Edits to an antibody Fv directed at a sulfurtransferase TusA family protein

Target, a sulfurtransferase TusA family protein: MTSSSPSSSPPTSSSPGDELDIRGEVCPFTFVRTKLALESLPMGSVLRVITDHEPASRNIPRSATEWGQEVVAVAPLSPGIWAIDLRKRVR

Starting Fv, with its heavy chain (HC) and light chain (LC) each numbered sequentially: VH: EVQLVESGGSVVQPGRALRLSCAASGITSDDTLLYWVRQAPGKGLEWLGVIIVGTGTTYYADSVKGRFTISRDNSKNTLYLQMNSLRIEDTAVYYCAKLGNTDEGYTTGLDVWGQGTTVTVSS VL: QSVLTQPRSVSGSPGQSVTISCTGTSSDVGFLKLVSWYQQHPGKAPKFMIYDASKRPSGVPDRFSGSKSGNTASLIISGLQAEDEADYYCSSSISSRDYVFGGGTQLTVL

The predicted pose of the binder on its target:
Amino acid sequence: MTSSSPSSSPPTSSSPGDELDIRGEVCPFTFVRTKLALESLPMGSVLRVITDHEPASRNIPRSATEWGQEVVAVAPLSPGIWAIDLRKRVR
Amino acid sequence: EVQLVESGGSVVQPGRALRLSCAASGITSDDTLLYWVRQAPGKGLEWLGVIIVGTGTTYYADSVKGRFTISRDNSKNTLYLQMNSLRIEDTAVYYCAKLGNTDEGYTTGLDVWGQGTTVTVSS
Amino acid sequence: QSVLTQPRSVSGSPGQSVTISCTGTSSDVGFLKLVSWYQQHPGKAPKFMIYDASKRPSGVPDRFSGSKSGNTASLIISGLQAEDEADYYCSSSISSRDYVFGGGTQLTVL
Repeated sequence: MTSSSPSSSPPTSSSPGDELDIRGEVCPFTFVRTKLALESLPMGSVLRVITDHEPASRNIPRSATEWGQEVVAVAPLSPGIWAIDLRKRVR
Repeated sequence: EVQLVESGGSVVQPGRALRLSCAASGITSDDTLLYWVRQAPGKGLEWLGVIIVGTGTTYYADSVKGRFTISRDNSKNTLYLQMNSLRIEDTAVYYCAKLGNTDEGYTTGLDVWGQGTTVTVSS
Repeated sequence: QSVLTQPRSVSGSPGQSVTISCTGTSSDVGFLKLVSWYQQHPGKAPKFMIYDASKRPSGVPDRFSGSKSGNTASLIISGLQAEDEADYYCSSSISSRDYVFGGGTQLTVL
């Protein structure tokens, strides 16, 4: 499945420690968990966040942008599940 | 404005069951998290569990898992805490509380509390 | 399992400042960004005083403030008044699956 991100179909990096599965979680903990995970990564890393909480697909990108990080992509993976790819741009 | 009012506290013998109620008014979001917290006499606050209003999903502290059940009656805007197999150490004031809402930010603060209802377990 | 440790008691005189600490384990650094503080007078429900380590809810006097450094969050009460005599609790959570309270601190105003 290709991402519907701004770039047409680039693969999103996925490795241990660069993916955060927060299915079952709700706001505000969806962003809390995302922030903690991204803070632990090296500058320039891409974190993929997996959520089944629809409001998080809007709230995480918004909060990440306000924080100064880059939203690489927001895309459905399957019905009721979203991937949010964030690139660490600030500490 | 959210308001929470607990009721149903009483004096009961060990091994018995008791159901507490929390009347919750002013809840406007399915993402609202409602908590049960207790405080034994002269002791600190202890988290018991949570319910997510929209889904009915619940989580419990290990200390009460299997004995206590949180549920909700949507038609009455009421939360329940069903307490089974009560023990003397369950003697406490029981509170319900709401996780706070913030614009765009995050918080895990409990911004609204009920007045509490007292459960005494004694033989 | 996360644990928040508070001193059992603190005291101060009217007009002074006091600090109440809330210390997590070394693995809890992010956990302390989300510390809340509650004031509880005898026989009353806890009152929400500070959230997100340092923010005040509406109606809380500005002599109550919060900060964090390392794995310790602090509640600072300046201009201490007699009505500040109460128990104080910190709390935090990073997941909907649990919630942690500190053990509580009794503040005495001498």

All structures and binding effects described here were predicted by computation, and none is an experimental result.

1. The first mutant, LC S96V in CDR-L3, was predicted to bind more tightly than the starting design. LC Ser96 had packed against target Phe29 and hydrogen-bonded to target Glu25 through both backbone and side chain. Valine gave up the side-chain bond but kept the backbone one, and it packed against Glu25 and Val26 as well as Phe29. Next door, LC Arg97 formed a new salt bridge with Glu25. A branched nonpolar group probably suited this partly hydrophobic spot better than a hydroxyl did. The mutant became the reference, the best design so far and the base for further edits.

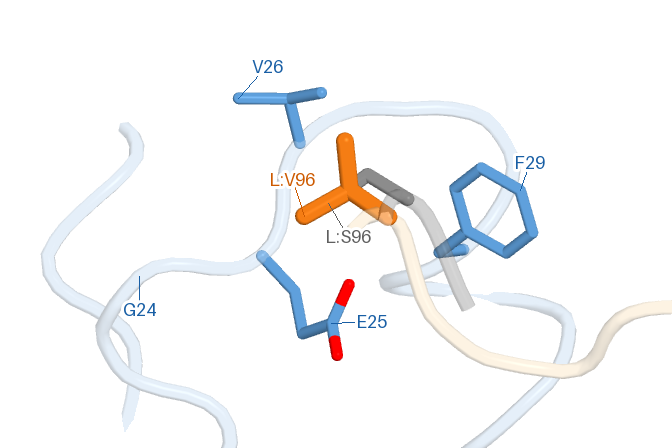
LC S96V beside target Gly24, Glu25, Val26 and Phe29, with the old side chain in gray, the new one in orange and target residues in blue. The close-ups each come from a single predicted structure, whose polar contacts are dashed; only those that persist from model to model count as bonds in the text.

2. LC R97Y produced a large predicted loss. The arginine had paired with target Glu25, whereas the tyrosine mutant could not be placed on the target with confidence, so its contacts are unknown. Removing a positive charge near the glutamate, introducing a rigid ring into the loop, or both may have been responsible. LC Arg97 was retained.

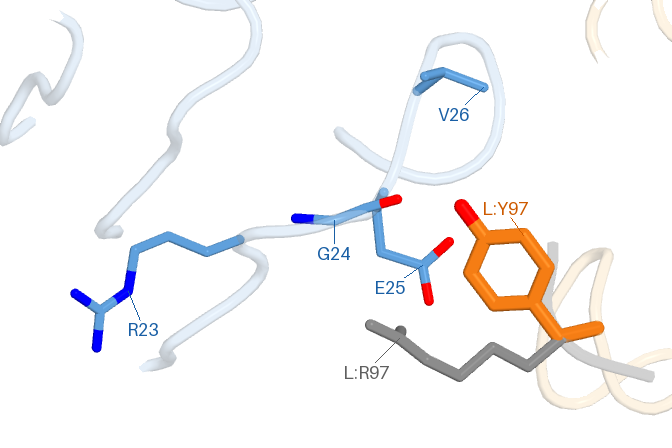
LC R97Y, overlaid on the pose of the reference, near target Arg23, Gly24, Glu25 and Val26.

3. With LC S93A, predicted affinity decreased. Alanine lay against target Phe29 just as serine had, but the neighboring LC Ile94 lost its packing on target Val32. The serine hydroxyl may help hold CDR-L3 in a shape that presents the isoleucine to the target helix, although the contacts do not show how. The edit was dropped.

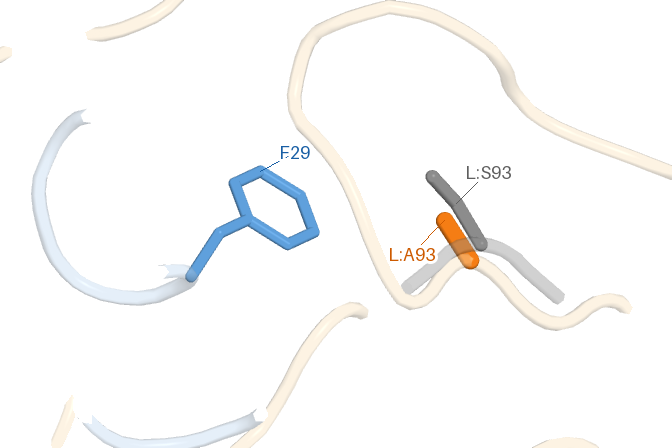
LC S93A next to target Phe29.

4. LC I94K was computed to be strongly unfavorable. Isoleucine had rested on Val32 and Leu36, which lie one turn apart on the target helix. Lysine left both and only grazed target Glu25, Phe29 and Arg33, while LC Val96 also stopped packing on Glu25. A charged, flexible side chain was probably a poor cover for this hydrophobic patch, particularly with the positive Arg33 nearby. The reference was unchanged.

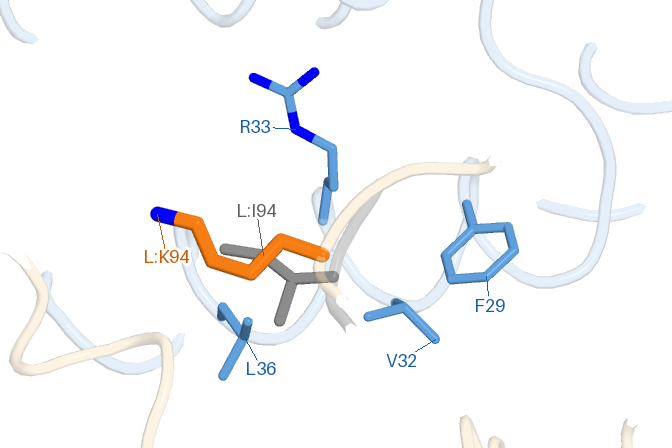
LC I94K among target Phe29, Val32, Arg33 and Leu36.

5. The combination of HC T107S, LC K33E and LC L34F gave a predicted gain. In CDR-L1, LC Lys33 had formed a salt bridge with target Glu39. The glutamate that replaced it paired with target Lys35 instead, at the price of sitting near the like charge of Glu39. LC Phe34 kept the leucine's contact with target Val32 and extended it to Leu36. HC residue 107 in CDR-H3 merely brushed target Pro28, whether threonine or serine. Fuller coverage of the hydrophobic helix face is a plausible source of the gain, but the edits were not tested separately. All three were carried forward in the new reference.

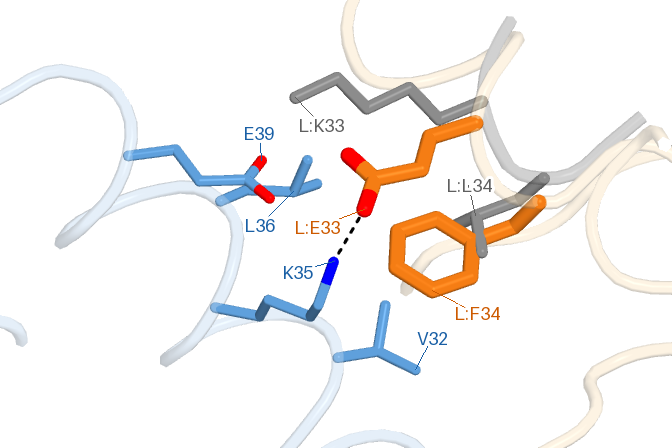
LC K33E and L34F facing target Val32, Lys35, Leu36 and Glu39.

6. HC D31E, T55S and Y106P together left predicted affinity about the same. In CDR-H1, HC Asp31 had only skimmed target His53 and Pro55, and the longer glutamate packed on Pro55. HC Pro106 gave up the tyrosine's packing on target Phe31 and made just a glancing contact with Pro28. HC residue 55 had no stable contact in either form. These changes may each have mattered little, or they may have offset one another. None was adopted.

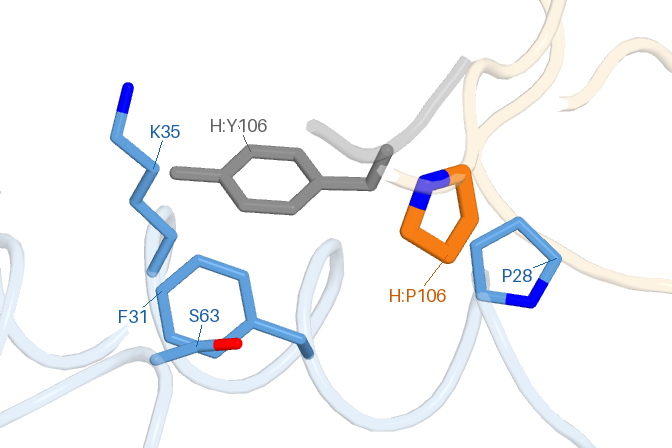
HC Y106P with target Pro28, Phe31, Lys35 and Ser63.

7. A mutant carrying HC Y35F, LC E33N and LC F34M was predicted to bind much more weakly. LC Asn33 lost the salt bridge with target Lys35 and stayed only in faint contact with Glu39. LC Met34 still packed on target Val32 but no longer on Leu36, and HC Phe35 lost the tyrosine's light touch on target Phe29. The loosened hold of CDR-L1 on the helix offers a likely explanation, though no single edit can be blamed. The reference stood.

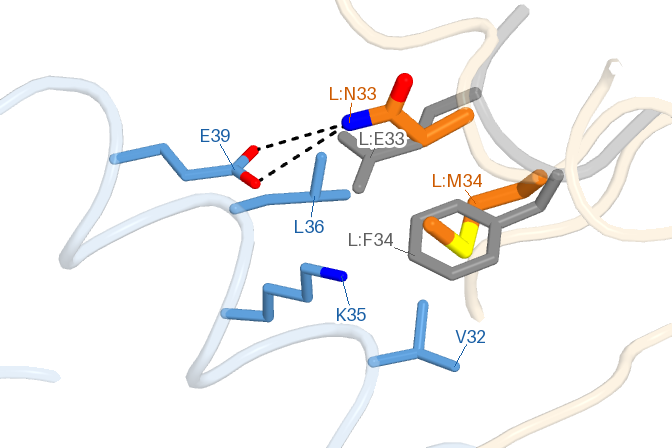
LC F34M and E33N opposite target Val32, Lys35, Leu36 and Glu39.

8. HC E104P was computed to be neutral. Neither glutamate nor proline at this CDR-H3 position made a lasting contact with the target. The loop apparently tolerated both the loss of a charge and a more constrained backbone here. With no advantage to offer, the edit was not kept.

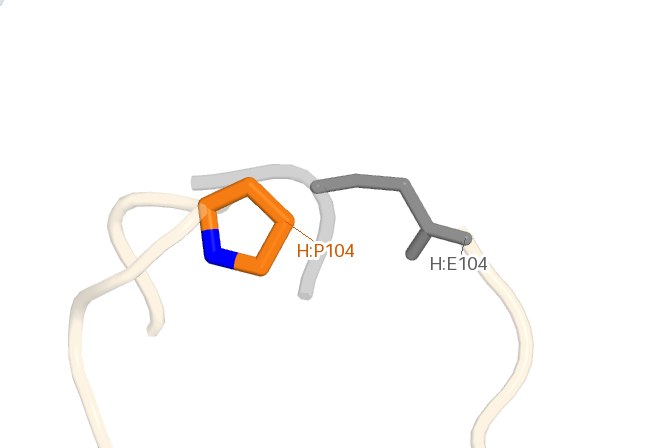
HC E104P, with no target residue close enough to be drawn.

9. HC Y106P, this time alone, made no appreciable difference to predicted binding. The tyrosine's packing on target Phe31 was exchanged for packing of the proline on target Pro28. One nonpolar contact seems to have stood in for another, which suggests that the aromatic ring was dispensable in this background. The reference kept HC Tyr106.

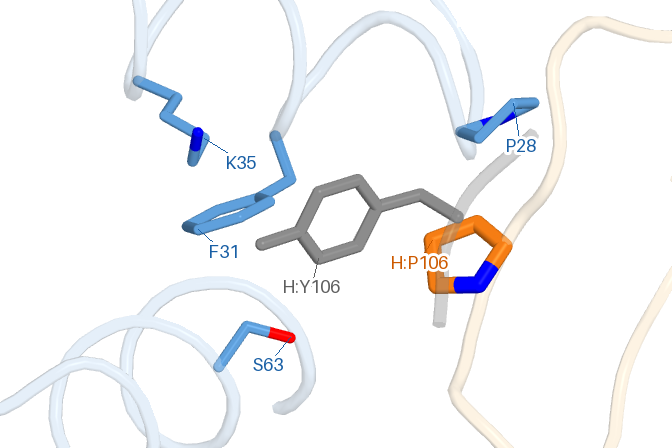
HC Y106P as a single edit, near target Pro28, Phe31, Lys35 and Ser63.

10. When HC L33V, LC G30S and LC I94M were combined, predicted affinity decreased sharply. HC Leu33 had packed on target Val26 and Phe29, but the shorter valine scarcely reached Val26 and lost Phe29. LC Ser30 packed on target Leu36, which glycine had only brushed, and LC Met94 preserved the isoleucine's contacts with Val32 and Leu36. The shortening in CDR-H1 was the most visible defect, although a more flexible methionine or the loss of glycine's backbone freedom could also have contributed. The edits were discarded.

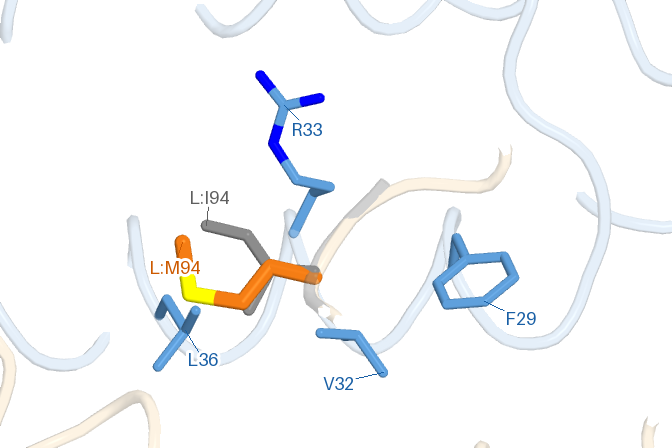
LC I94M alongside target Phe29, Val32, Arg33 and Leu36.

11. HC L34M, HC N101D and the reversion LC V96S were together predicted to impair binding. Neither HC position had a steady contact with the target before or after. LC Ser96 recovered its side-chain hydrogen bond to target Glu25 and stayed against Phe29, but the valine's packing on Glu25 and Val26 disappeared. So did the hydrogen bond from LC Ser95 and the salt bridge from LC Arg97, both to Glu25. This roughly mirrored the first mutant and suggested that valine helps arrange its neighbors around the glutamate, though indirect effects of the HC edits cannot be excluded. LC Val96 remained in the reference.

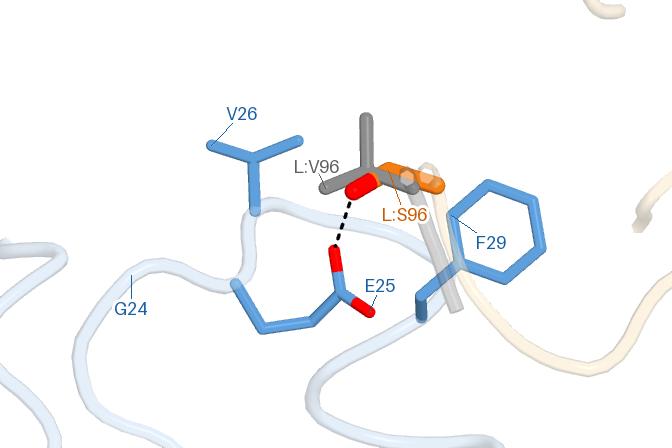
LC V96S beside target Gly24, Glu25, Val26 and Phe29.

12. Three edits in CDR-L3, LC S93F, S95D and R97N, brought a large predicted loss. In the reference, LC Ser93 packed on target Phe29, while LC Ser95 and Arg97 both engaged target Glu25. The mutant yielded no reliable binding geometry, so any explanation rests on chemistry alone. Phenylalanine may have been too large for the serine's place, and adding an aspartate while removing an arginine would be expected to repel Glu25. The mutant was set aside.

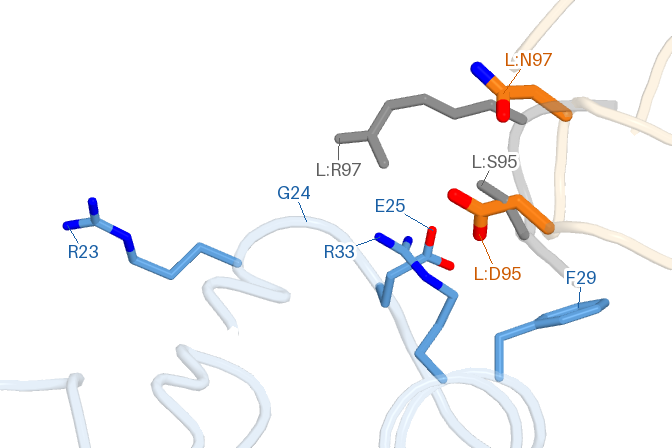
LC S95D and R97N, superimposed on the pose of the reference, near target Arg23, Gly24, Glu25, Phe29 and Arg33.

13. The set LC I94T, V96T and D98N was computed to be unfavorable. LC Thr94 still contacted target Val32 and Leu36, but with a smaller, more polar side chain. LC Thr96 kept its packing and backbone bond to target Glu25 and added hydrogen bonds to Glu25 and the backbone of Val26, yet it ceased to pack on Val26 and Phe29. LC residue 98 made no persistent contact either way. The added hydrogen bonds apparently did not repay the loss of nonpolar surface, and the reference was retained.

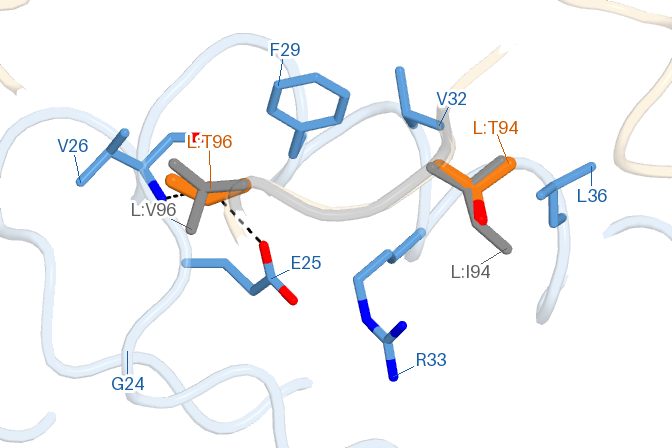
LC V96T and I94T with target Gly24, Glu25, Val26, Phe29, Val32, Arg33 and Leu36.

14. LC E33L was predicted to bind more weakly. Leucine removed the close approach of like charges at target Glu39, but it also forfeited the salt bridge to Lys35 and made only marginal contact with Lys35, Leu36 and Glu39. This charged stretch of the helix seems to call for a polar partner, unlike the adjoining patch covered by LC Phe34. The edit was not carried forward.

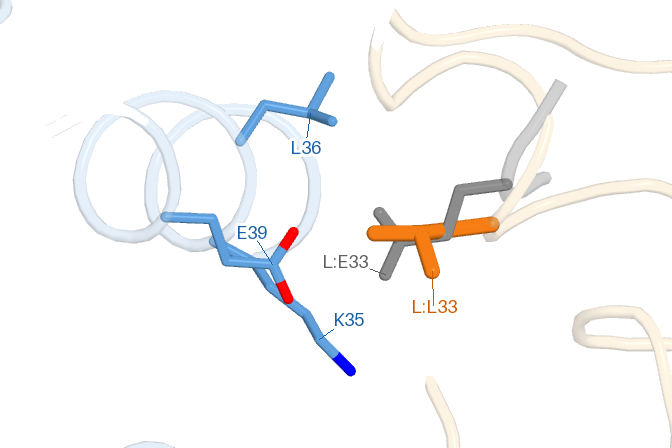
LC E33L facing target Lys35, Leu36 and Glu39.

15. Predicted affinity was essentially unchanged by HC V53L, HC T55S and LC R97K. The two CDR-H2 positions had no steady target contact before or after. LC Lys97 had none either, so the arginine's salt bridge to target Glu25 was lost without evident net cost. The bridge itself may therefore be dispensable, and the large predicted loss with tyrosine more likely reflected its ring or its lack of positive charge. The reference stayed as it was.

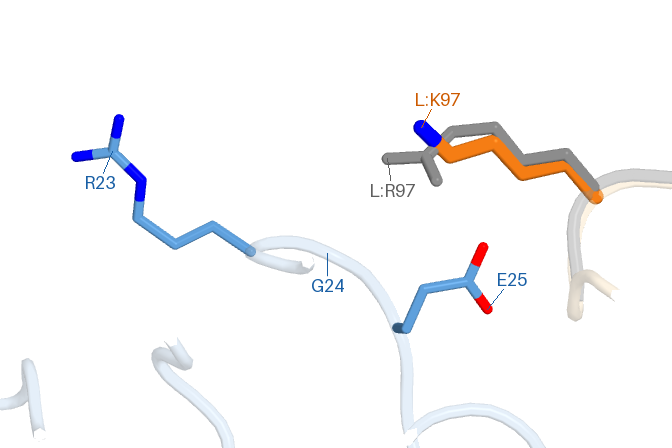
LC R97K near target Arg23, Gly24 and Glu25.

16. LC E33Q gave neither a predicted gain nor a predicted loss. Glutamine replaced the salt bridge to target Lys35 with hydrogen bonds to both Lys35 and Glu39, and it removed the charge repulsion with the latter. Because an amide can both donate and accept hydrogen bonds, it plausibly suited this oppositely charged pair. Taken with the leucine mutant, the result pointed to polar bonding, more than negative charge, as the need here. LC Glu33 was kept.

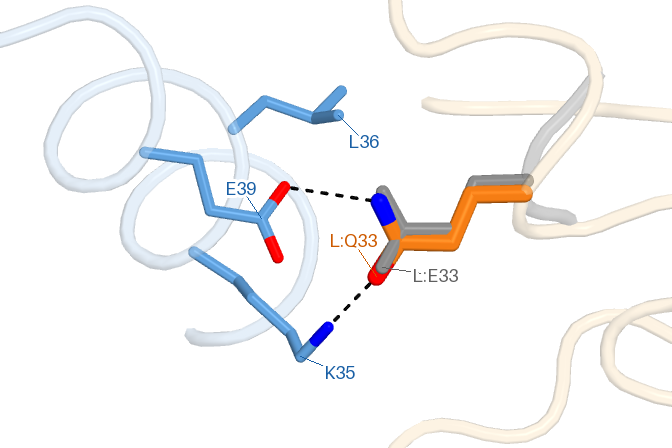
LC E33Q opposite target Lys35, Leu36 and Glu39.

17. HC D31N, HC T108F and LC G30D were jointly predicted to impair binding severely. HC Asn31 traded the aspartate's faint contacts with target His53 and Pro55 for packing on Cys27 and a hydrogen bond to its backbone. HC Phe108 packed on target Pro28 and Val32 but abandoned the threonine's contact with Phe29, and HC Tyr106 gained contacts with Cys27 and Pro28. LC Asp30 pressed against target Leu36. The new contacts do not account for the outcome. The bulky ring may have shifted CDR-H3, or a carboxylate may have been costly against leucine. The edits were rejected.

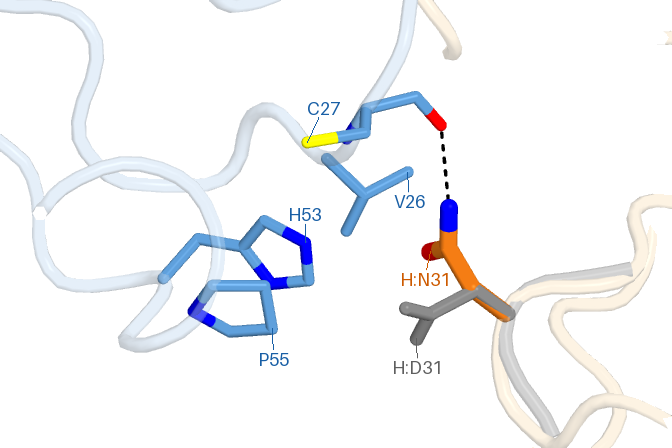
HC D31N with target Val26, Cys27, His53 and Pro55.

The best design overall was the fifth mutant, which differed from the start by HC T107S and LC K33E, L34F and S96V. Its interface was modelled with confidence, and it was predicted to bind much more tightly than the starting Fv.

Final Fv: VH: EVQLVESGGSVVQPGRALRLSCAASGITSDDTLLYWVRQAPGKGLEWLGVIIVGTGTTYYADSVKGRFTISRDNSKNTLYLQMNSLRIEDTAVYYCAKLGNTDEGYSTGLDVWGQGTTVTVSS VL: QSVLTQPRSVSGSPGQSVTISCTGTSSDVGFLEFVSWYQQHPGKAPKFMIYDASKRPSGVPDRFSGSKSGNTASLIISGLQAEDEADYYCSSSISVRDYVFGGGTQLTVL

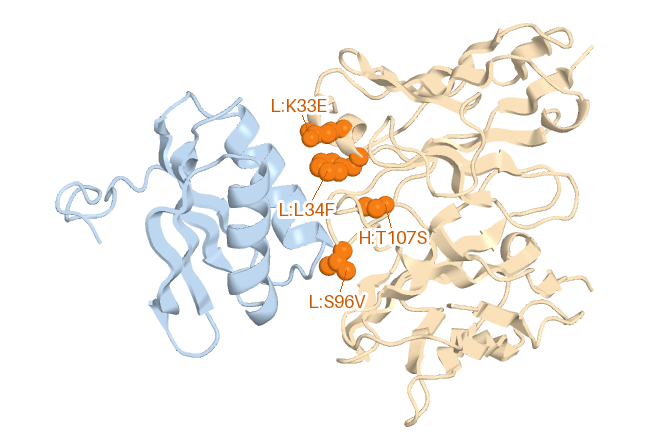
The final complex, with the target in pale blue, the binder in pale orange and the side chains that differ from the start as orange spheres.

The predictions favor a binder that covers the target's nonpolar surface from Val26 through Pro28 and Phe29 to Val32 and Leu36. Target Phe29 lay at its center, contacted by HC Leu33, Leu99 and Thr108 and by LC Ser93 and Val96, with HC Ile52 helping to cover target Val26. The preferred side chains were valine at LC 96, isoleucine at LC 94 and a small serine at LC 93. Phenylalanine at LC 34 spanned target Val32 and Leu36, although its own contribution was never isolated.

At the edges of this surface, the predictions favor polar partners: glutamate or glutamine at LC 33 for target Lys35 and Glu39, and serine at LC 95 with a basic residue at LC 97 near target Glu25. HC 104 and 106 both tolerated proline. The single edits argue against lysine at LC 94, tyrosine at LC 97, alanine at LC 93 and leucine at LC 33. Less certainly, the combined edits argue against a shorter side chain at HC 33, a bulky one at HC 108, replacing LC Gly30, adding negative charge beside target Glu25, and trading nonpolar packing for hydrogen bonds at LC 96.